Side-chain replacements in a nanobody against an NFACT domain protein

The target is an NFACT RNA-binding domain-containing protein from a viral metagenome.

Target sequence: MKTQVIYIPSLKCEVTYTIGQNASDNDAIIDAAGPNDIWFHVNNKPSCHVIATVPDDINRSDIKYIVSQGVVLCKKNSYPSEKKLPILFTRVKNIQKTSKPGQVFIPEDCQSIKVC

Starting nanobody binder, numbered sequentially along the chain: QVQLQESGGGLVQAGGSLRLSCAASRSIFSANDMNWYRQPPGMQRELVATITSDGSTNYADSVKGRFTISRDRARNTVYLQMNSLKPEDTGVYYCNADVDLSPDDDPDEYWGQGTQVTVSS

All structures and outcomes described here are computed predictions that have not been verified by measurement.

Is it correct to say that the N32D, D54G, D98E, E109D variant should outperform the starting binder?

Prediction: No, it performs on par, and the start remains the parent sequence. In the binder's CDR3 loop, Glu98 keeps the salt bridge that Asp98 makes with target Arg60, as expected of another acid. The other three positions have no steady target contact before or after.

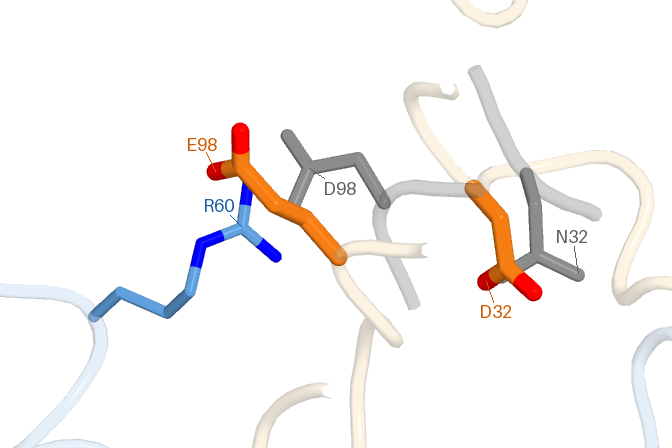
D98E and N32D with target Arg60, showing old side chains in gray, new ones in orange and target residues in blue. Throughout, dashed lines are the polar contacts of just the one model drawn; a bond that most other predictions lack is treated as absent in the text.

Consider S30I, A31V, L101Y and D104N. Do they raise, lower or preserve predicted binding?

Prediction: They lower it sharply. In the parent sequence, Ser30 hydrogen-bonds to target Asp109, Ala31 rests on target Cys110, and Asp104 pairs with target Lys114. Binder Leu101 nestles among target Ile38, Phe89, Thr90 and Arg91, where tyrosine may be too bulky. The variant cannot be placed reliably, so its own contacts are unknown.

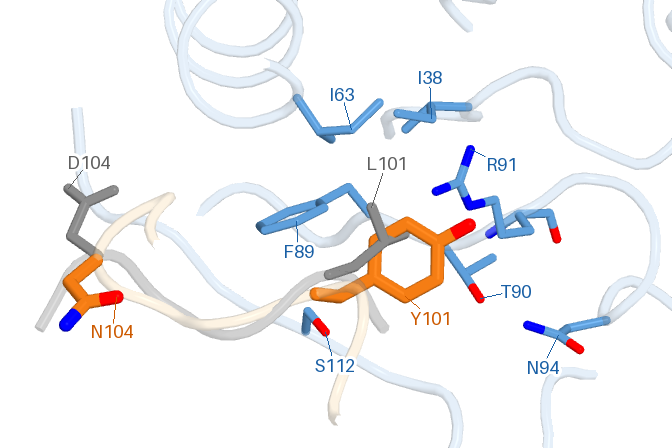
L101Y and D104N laid onto the parent's pose, with target Ile38, Phe89 and Arg91.

In modelled binding, is the S27F, S30K, D100W, L101V variant an improvement or a regression?

Prediction: A regression, with no dependable bound structure. The binder gives up two serines that hydrogen-bond to target Asp109, the Asp100 charge that pairs with target Arg91, and some of Leu101's reach. Any of these could contribute.

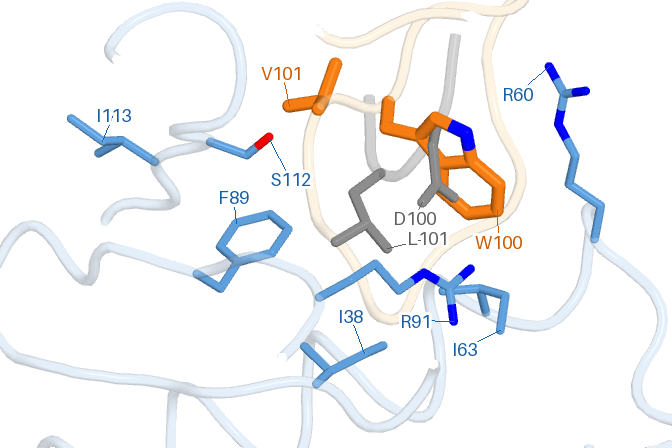
L101V and D100W laid onto the parent's pose, with target Ile38, Phe89 and Arg91.

Would D98E with D100R be expected to mature affinity?

Prediction: No, it erodes affinity severely and leaves the binder's placement uncertain. The original aspartates pair with target Arg60 and Arg91. Since D98E is tolerated in the first round, suspicion falls on D100R, which would bring like charges together.

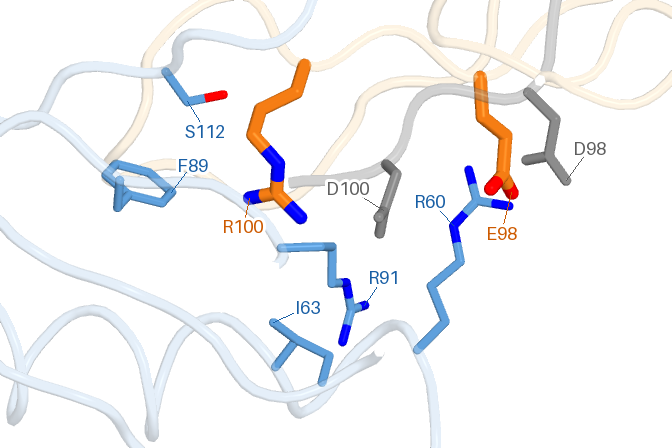
D100R and D98E laid onto the parent's pose, with target Arg60 and Arg91.

Should the S30N, D98Y, D100G, D108W variant bind worse than the parent sequence?

Prediction: Yes, far worse, and no clear binding arrangement emerges. Three binder acids disappear, two of them salt-bridge partners of target Arg60 and Arg91, probably leaving CDR3 poorly matched to this positive surface.

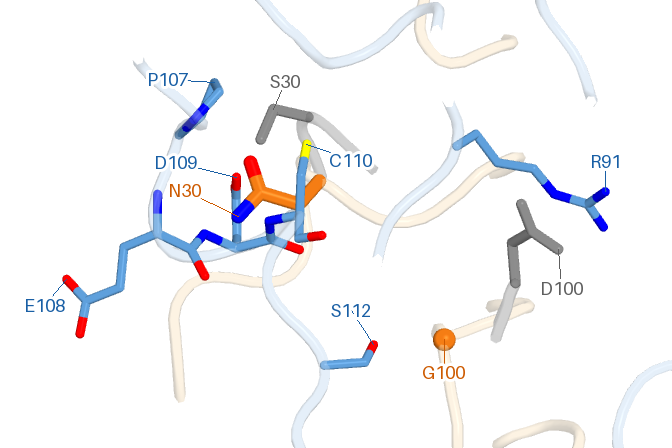
S30N and D100G laid onto the parent's pose, with target Arg91 and Asp109.

Is it correct to expect the I28V, D98E, D100G, D104E variant to outperform the parent sequence?

Prediction: No, it underperforms badly and cannot be positioned with confidence. Three replacements are conservative, whereas D100G removes the acid facing target Arg91 and may loosen the loop. That makes it the likeliest cause, although this round does not isolate it.

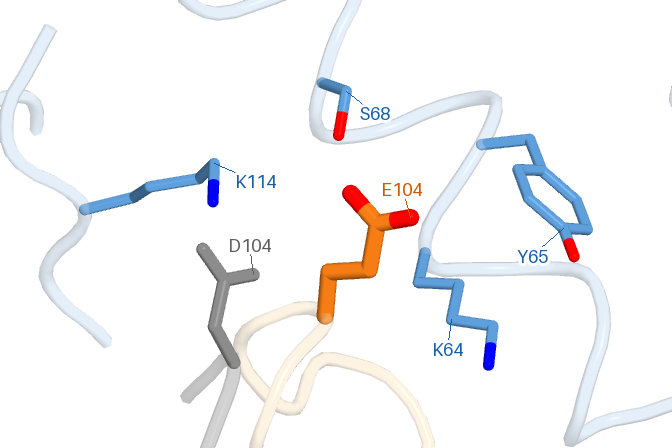
D104E with target Lys64, Tyr65, Ser68 and Lys114.

Consider S27N, D98P, D100Y and P103I. Is modelled binding raised, lowered or preserved?

Prediction: It is greatly lowered, and the new contacts are unresolved. Binder positions 98 and 100 can no longer form salt bridges with target Arg60 and Arg91. Adding one proline while removing another may also reshape CDR3.

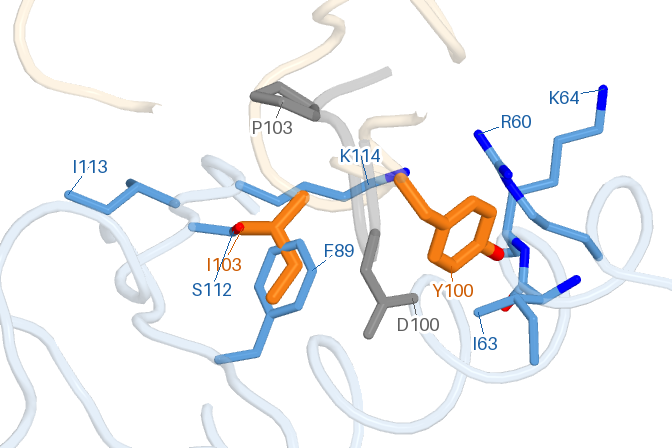
D100Y and P103I laid onto the parent's pose, with target Arg60, Phe89 and Ile113.

Is the I28R, V99Q, D100Y, D104W variant a predicted improvement or a regression?

Prediction: A large regression, without a trustworthy bound structure. Bulky aromatics replace the binder acids that pair with target Arg91 and Lys114, plausibly costing both charge attraction and fit.

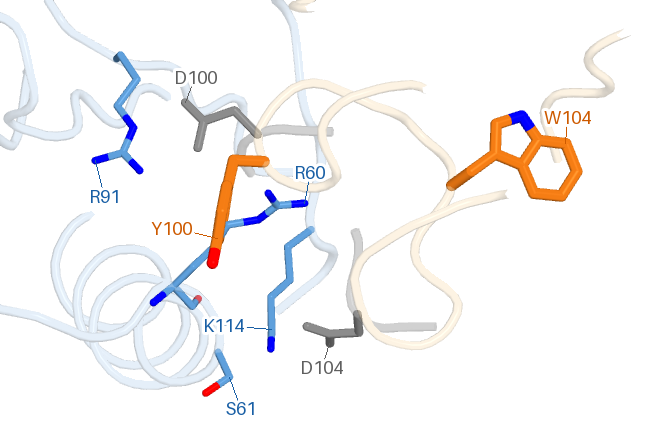
D100Y and D104W laid onto the parent's pose, with target Arg91 and Lys114.

Would R26K, D98Q, S102P and P103T together count as affinity-maturing in the model?

Prediction: Yes, they mature affinity, and this variant becomes the parent sequence. Binder Pro102 lies against target Ile63, where serine had no steady contact. Binder Thr103 settles against target Phe89 and Lys114, whereas proline only grazed target Ile113. This added packing may explain the gain, since binder Lys26 makes no steady contact and Gln98 gives up the salt bridge to target Arg60.

The binder also shifts. Its Asp33 and Asp100 now pair with target Arg60, and its Asp105 with target Lys114, while some CDR1 contacts and a hydrogen bond to target Ser112 are lost.

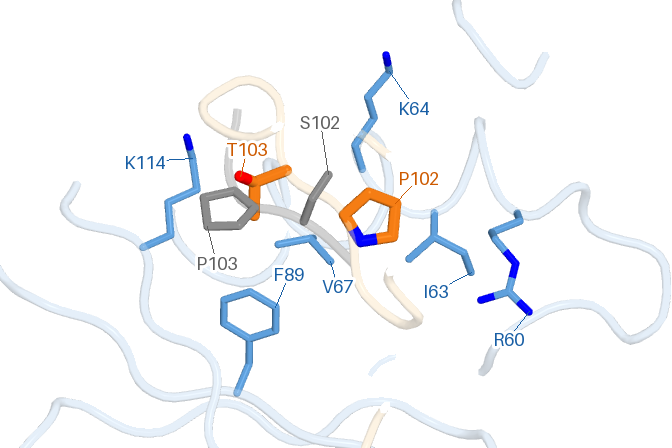
P103T and S102P with target Ile63, Phe89 and Lys114, the old binder laid onto the new pose.

Should the D100W, L101Y variant bind worse than this new parent sequence?

Prediction: Yes, much worse, with no reliable placement. Binder Trp100 cannot replace aspartate's salt bridges to target Arg60 and Arg91, and tyrosine may crowd the leucine's site beside target Ile38 and Phe89.

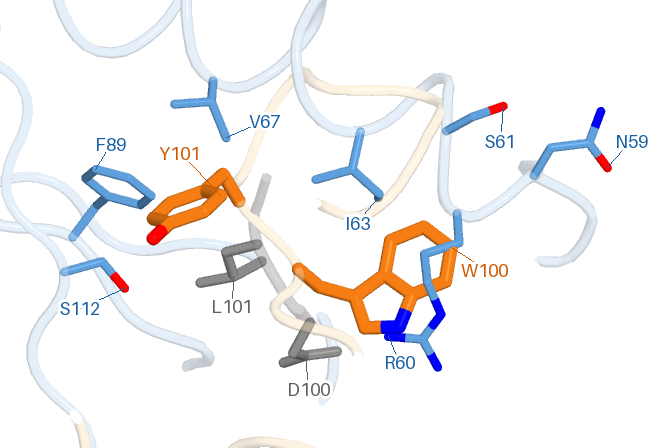
L101Y and D100W laid onto the parent's pose, with target Arg60, Ile63 and Phe89.

Is it correct to say that the S27P, F29L variant should outperform the parent sequence?

Prediction: Yes, it outperforms it, and both replacements are carried forward. Binder Ser27 only brushed target Asp109, whereas Pro27 sits against target Glu108 and Asp109. Binder Leu29 gains a light touch on that aspartate. The backbones of binder Ser30 and Ala31 now hydrogen-bond to the backbone of target Asp109, and binder Ala31 regains contact with target Cys110, suggesting a better-seated CDR1.

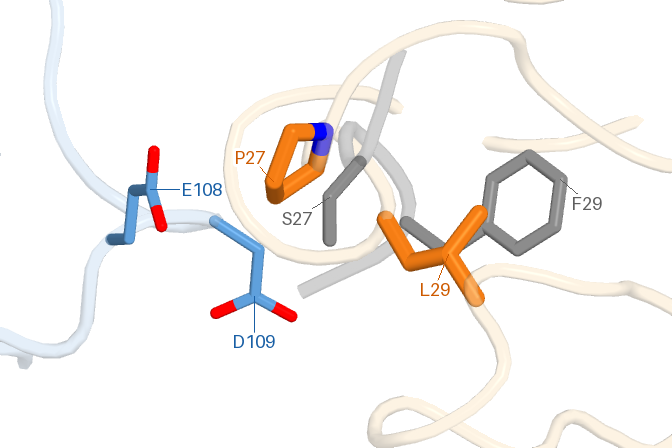
S27P and F29L with target Glu108 and Asp109.

Consider L29P, D54S, V99Y and L101F. Do they raise, lower or preserve expected binding?

Prediction: They lower it steeply, leaving the bound arrangement unclear. Phenylalanine may not fit where binder Leu101 meets target Ile38, Ile63 and Phe89. The other replacements could also disturb CDR1 or the backbone hydrogen bond from binder Val99 to target Arg60.

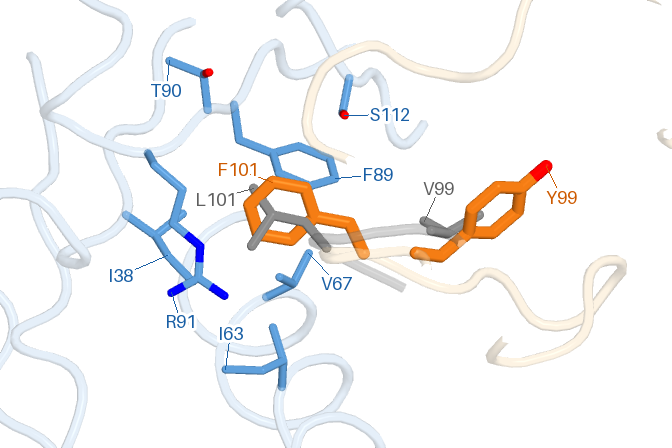
L101F and V99Y with target Ile38, Ile63 and Phe89.

For predicted binding, is D100K with P102M an improvement or a regression?

Prediction: A severe regression, and the variant's contacts cannot be assigned. Lysine would put a positive charge opposite target Arg91, in place of a salt bridge. Flexible methionine may also be a poor substitute for the proline ring against target Arg60 and Ile63.

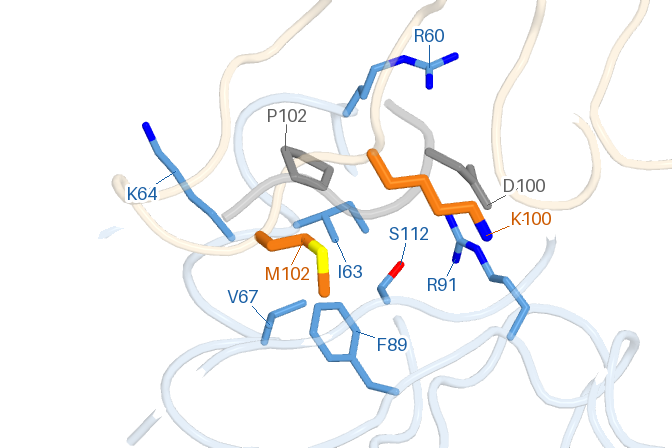
P102M and D100K laid onto the parent's pose, with target Arg60, Ile63 and Arg91.

Would I28H with D105Q be expected to mature affinity?

Prediction: No, it erodes affinity. Binder Gln105 touches target Lys114 and hydrogen-bonds to the backbone of target Val115, but loses aspartate's salt bridge to that lysine. Binder His28 engages target Asp109 more than isoleucine did, while binder Ser30 loses its hydrogen bonds there. The new contacts apparently do not repay the losses.

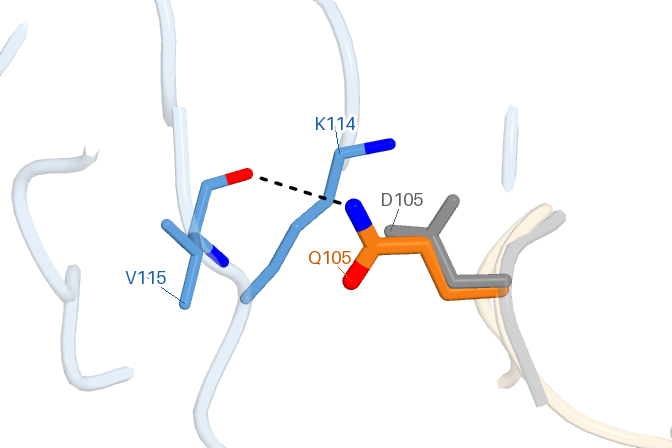
D105Q with target Lys114 and Val115.

Should the L29W, D100N variant bind worse than the parent sequence?

Prediction: Yes, far worse. Binder Asn100 hydrogen-bonds to target Arg60, but the salt bridge to target Arg91 is gone. Asparagine is close to aspartate in size, which suggests that charge matters. L29W may share the blame: tryptophan, like leucine, only skims target Asp109, but neighbouring binder Ser30 and Ala31 each lose a contact.

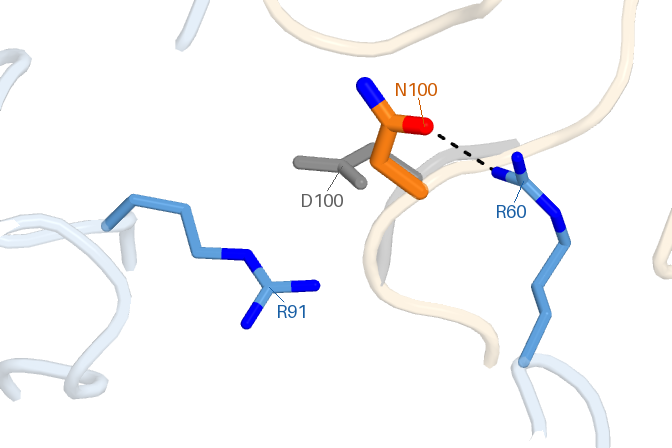
D100N with target Arg60 and Arg91.

Is it correct to expect the I28V, L29V, S30V, L101I variant to outperform the parent sequence?

Prediction: No, it underperforms. Binder Val30 lacks serine's hydroxyl and loses its hold on target Asp109. Binder Ile101 still meets target Phe89, Thr90 and Arg91, but no longer reaches target Ile38 or Ile63. Either loss could explain the decline.

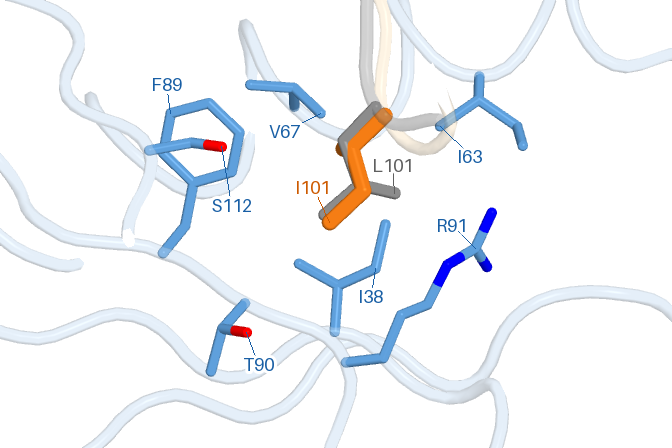
L101I with target Ile38, Ile63 and Phe89.

Consider P102T with T103P. Does the pair raise, lower or preserve modelled binding?

Prediction: It lowers it greatly. Binder Thr102 loses proline's packing against target Arg60 and Ile63, and binder Pro103 leaves target Phe89 and Lys114 for a glancing contact with target Ile113. This supports the inference that these two positions contribute to the earlier CDR3 gain.

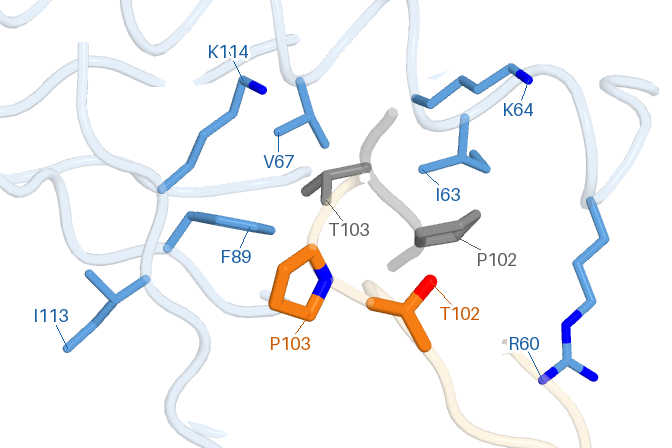
T103P and P102T with target Arg60, Ile63, Phe89 and Lys114.

The best design overall carries R26K, S27P, F29L, D98Q, S102P and P103T. It is predicted to bind far better than the start, with moderate confidence in its modelled interface.

Final sequence: QVQLQESGGGLVQAGGSLRLSCAASKPILSANDMNWYRQPPGMQRELVATITSDGSTNYADSVKGRFTISRDRARNTVYLQMNSLKPEDTGVYYCNAQVDLPTDDDPDEYWGQGTQVTVSS

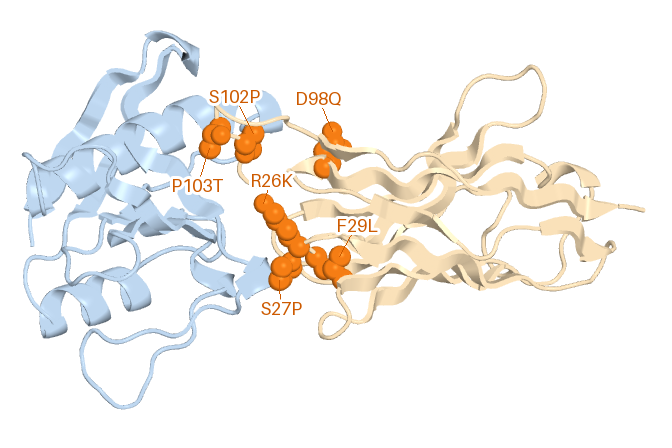
The final complex, with the target pale blue, the binder pale orange and side chains that differ from the start as orange spheres.

What does this target want from a binder?

The predictions favor acids facing its positive residues: binder Asp100 for target Arg91, binder Asp33 for target Arg60, and binder Asp104 and Asp105 for target Lys114. The acid at binder position 98 appears dispensable when others can take over. They also favor compact packing by binder Leu101, Pro102 and Thr103 across target Ile38, Ile63 and Phe89. Around target Glu108, Asp109 and Cys110, they favor the binder's rigid Pro27, hydrogen-bonding Ser30 and small Ala31, with framework Arg73 adding a salt bridge to target Asp109.

The predictions argue against removing the charge at binder position 100, putting aromatic or beta-branched side chains at 101, and disturbing Ser30 or the Pro102 and Thr103 pair. Every round combines replacements, so these preferences for individual positions remain inferences.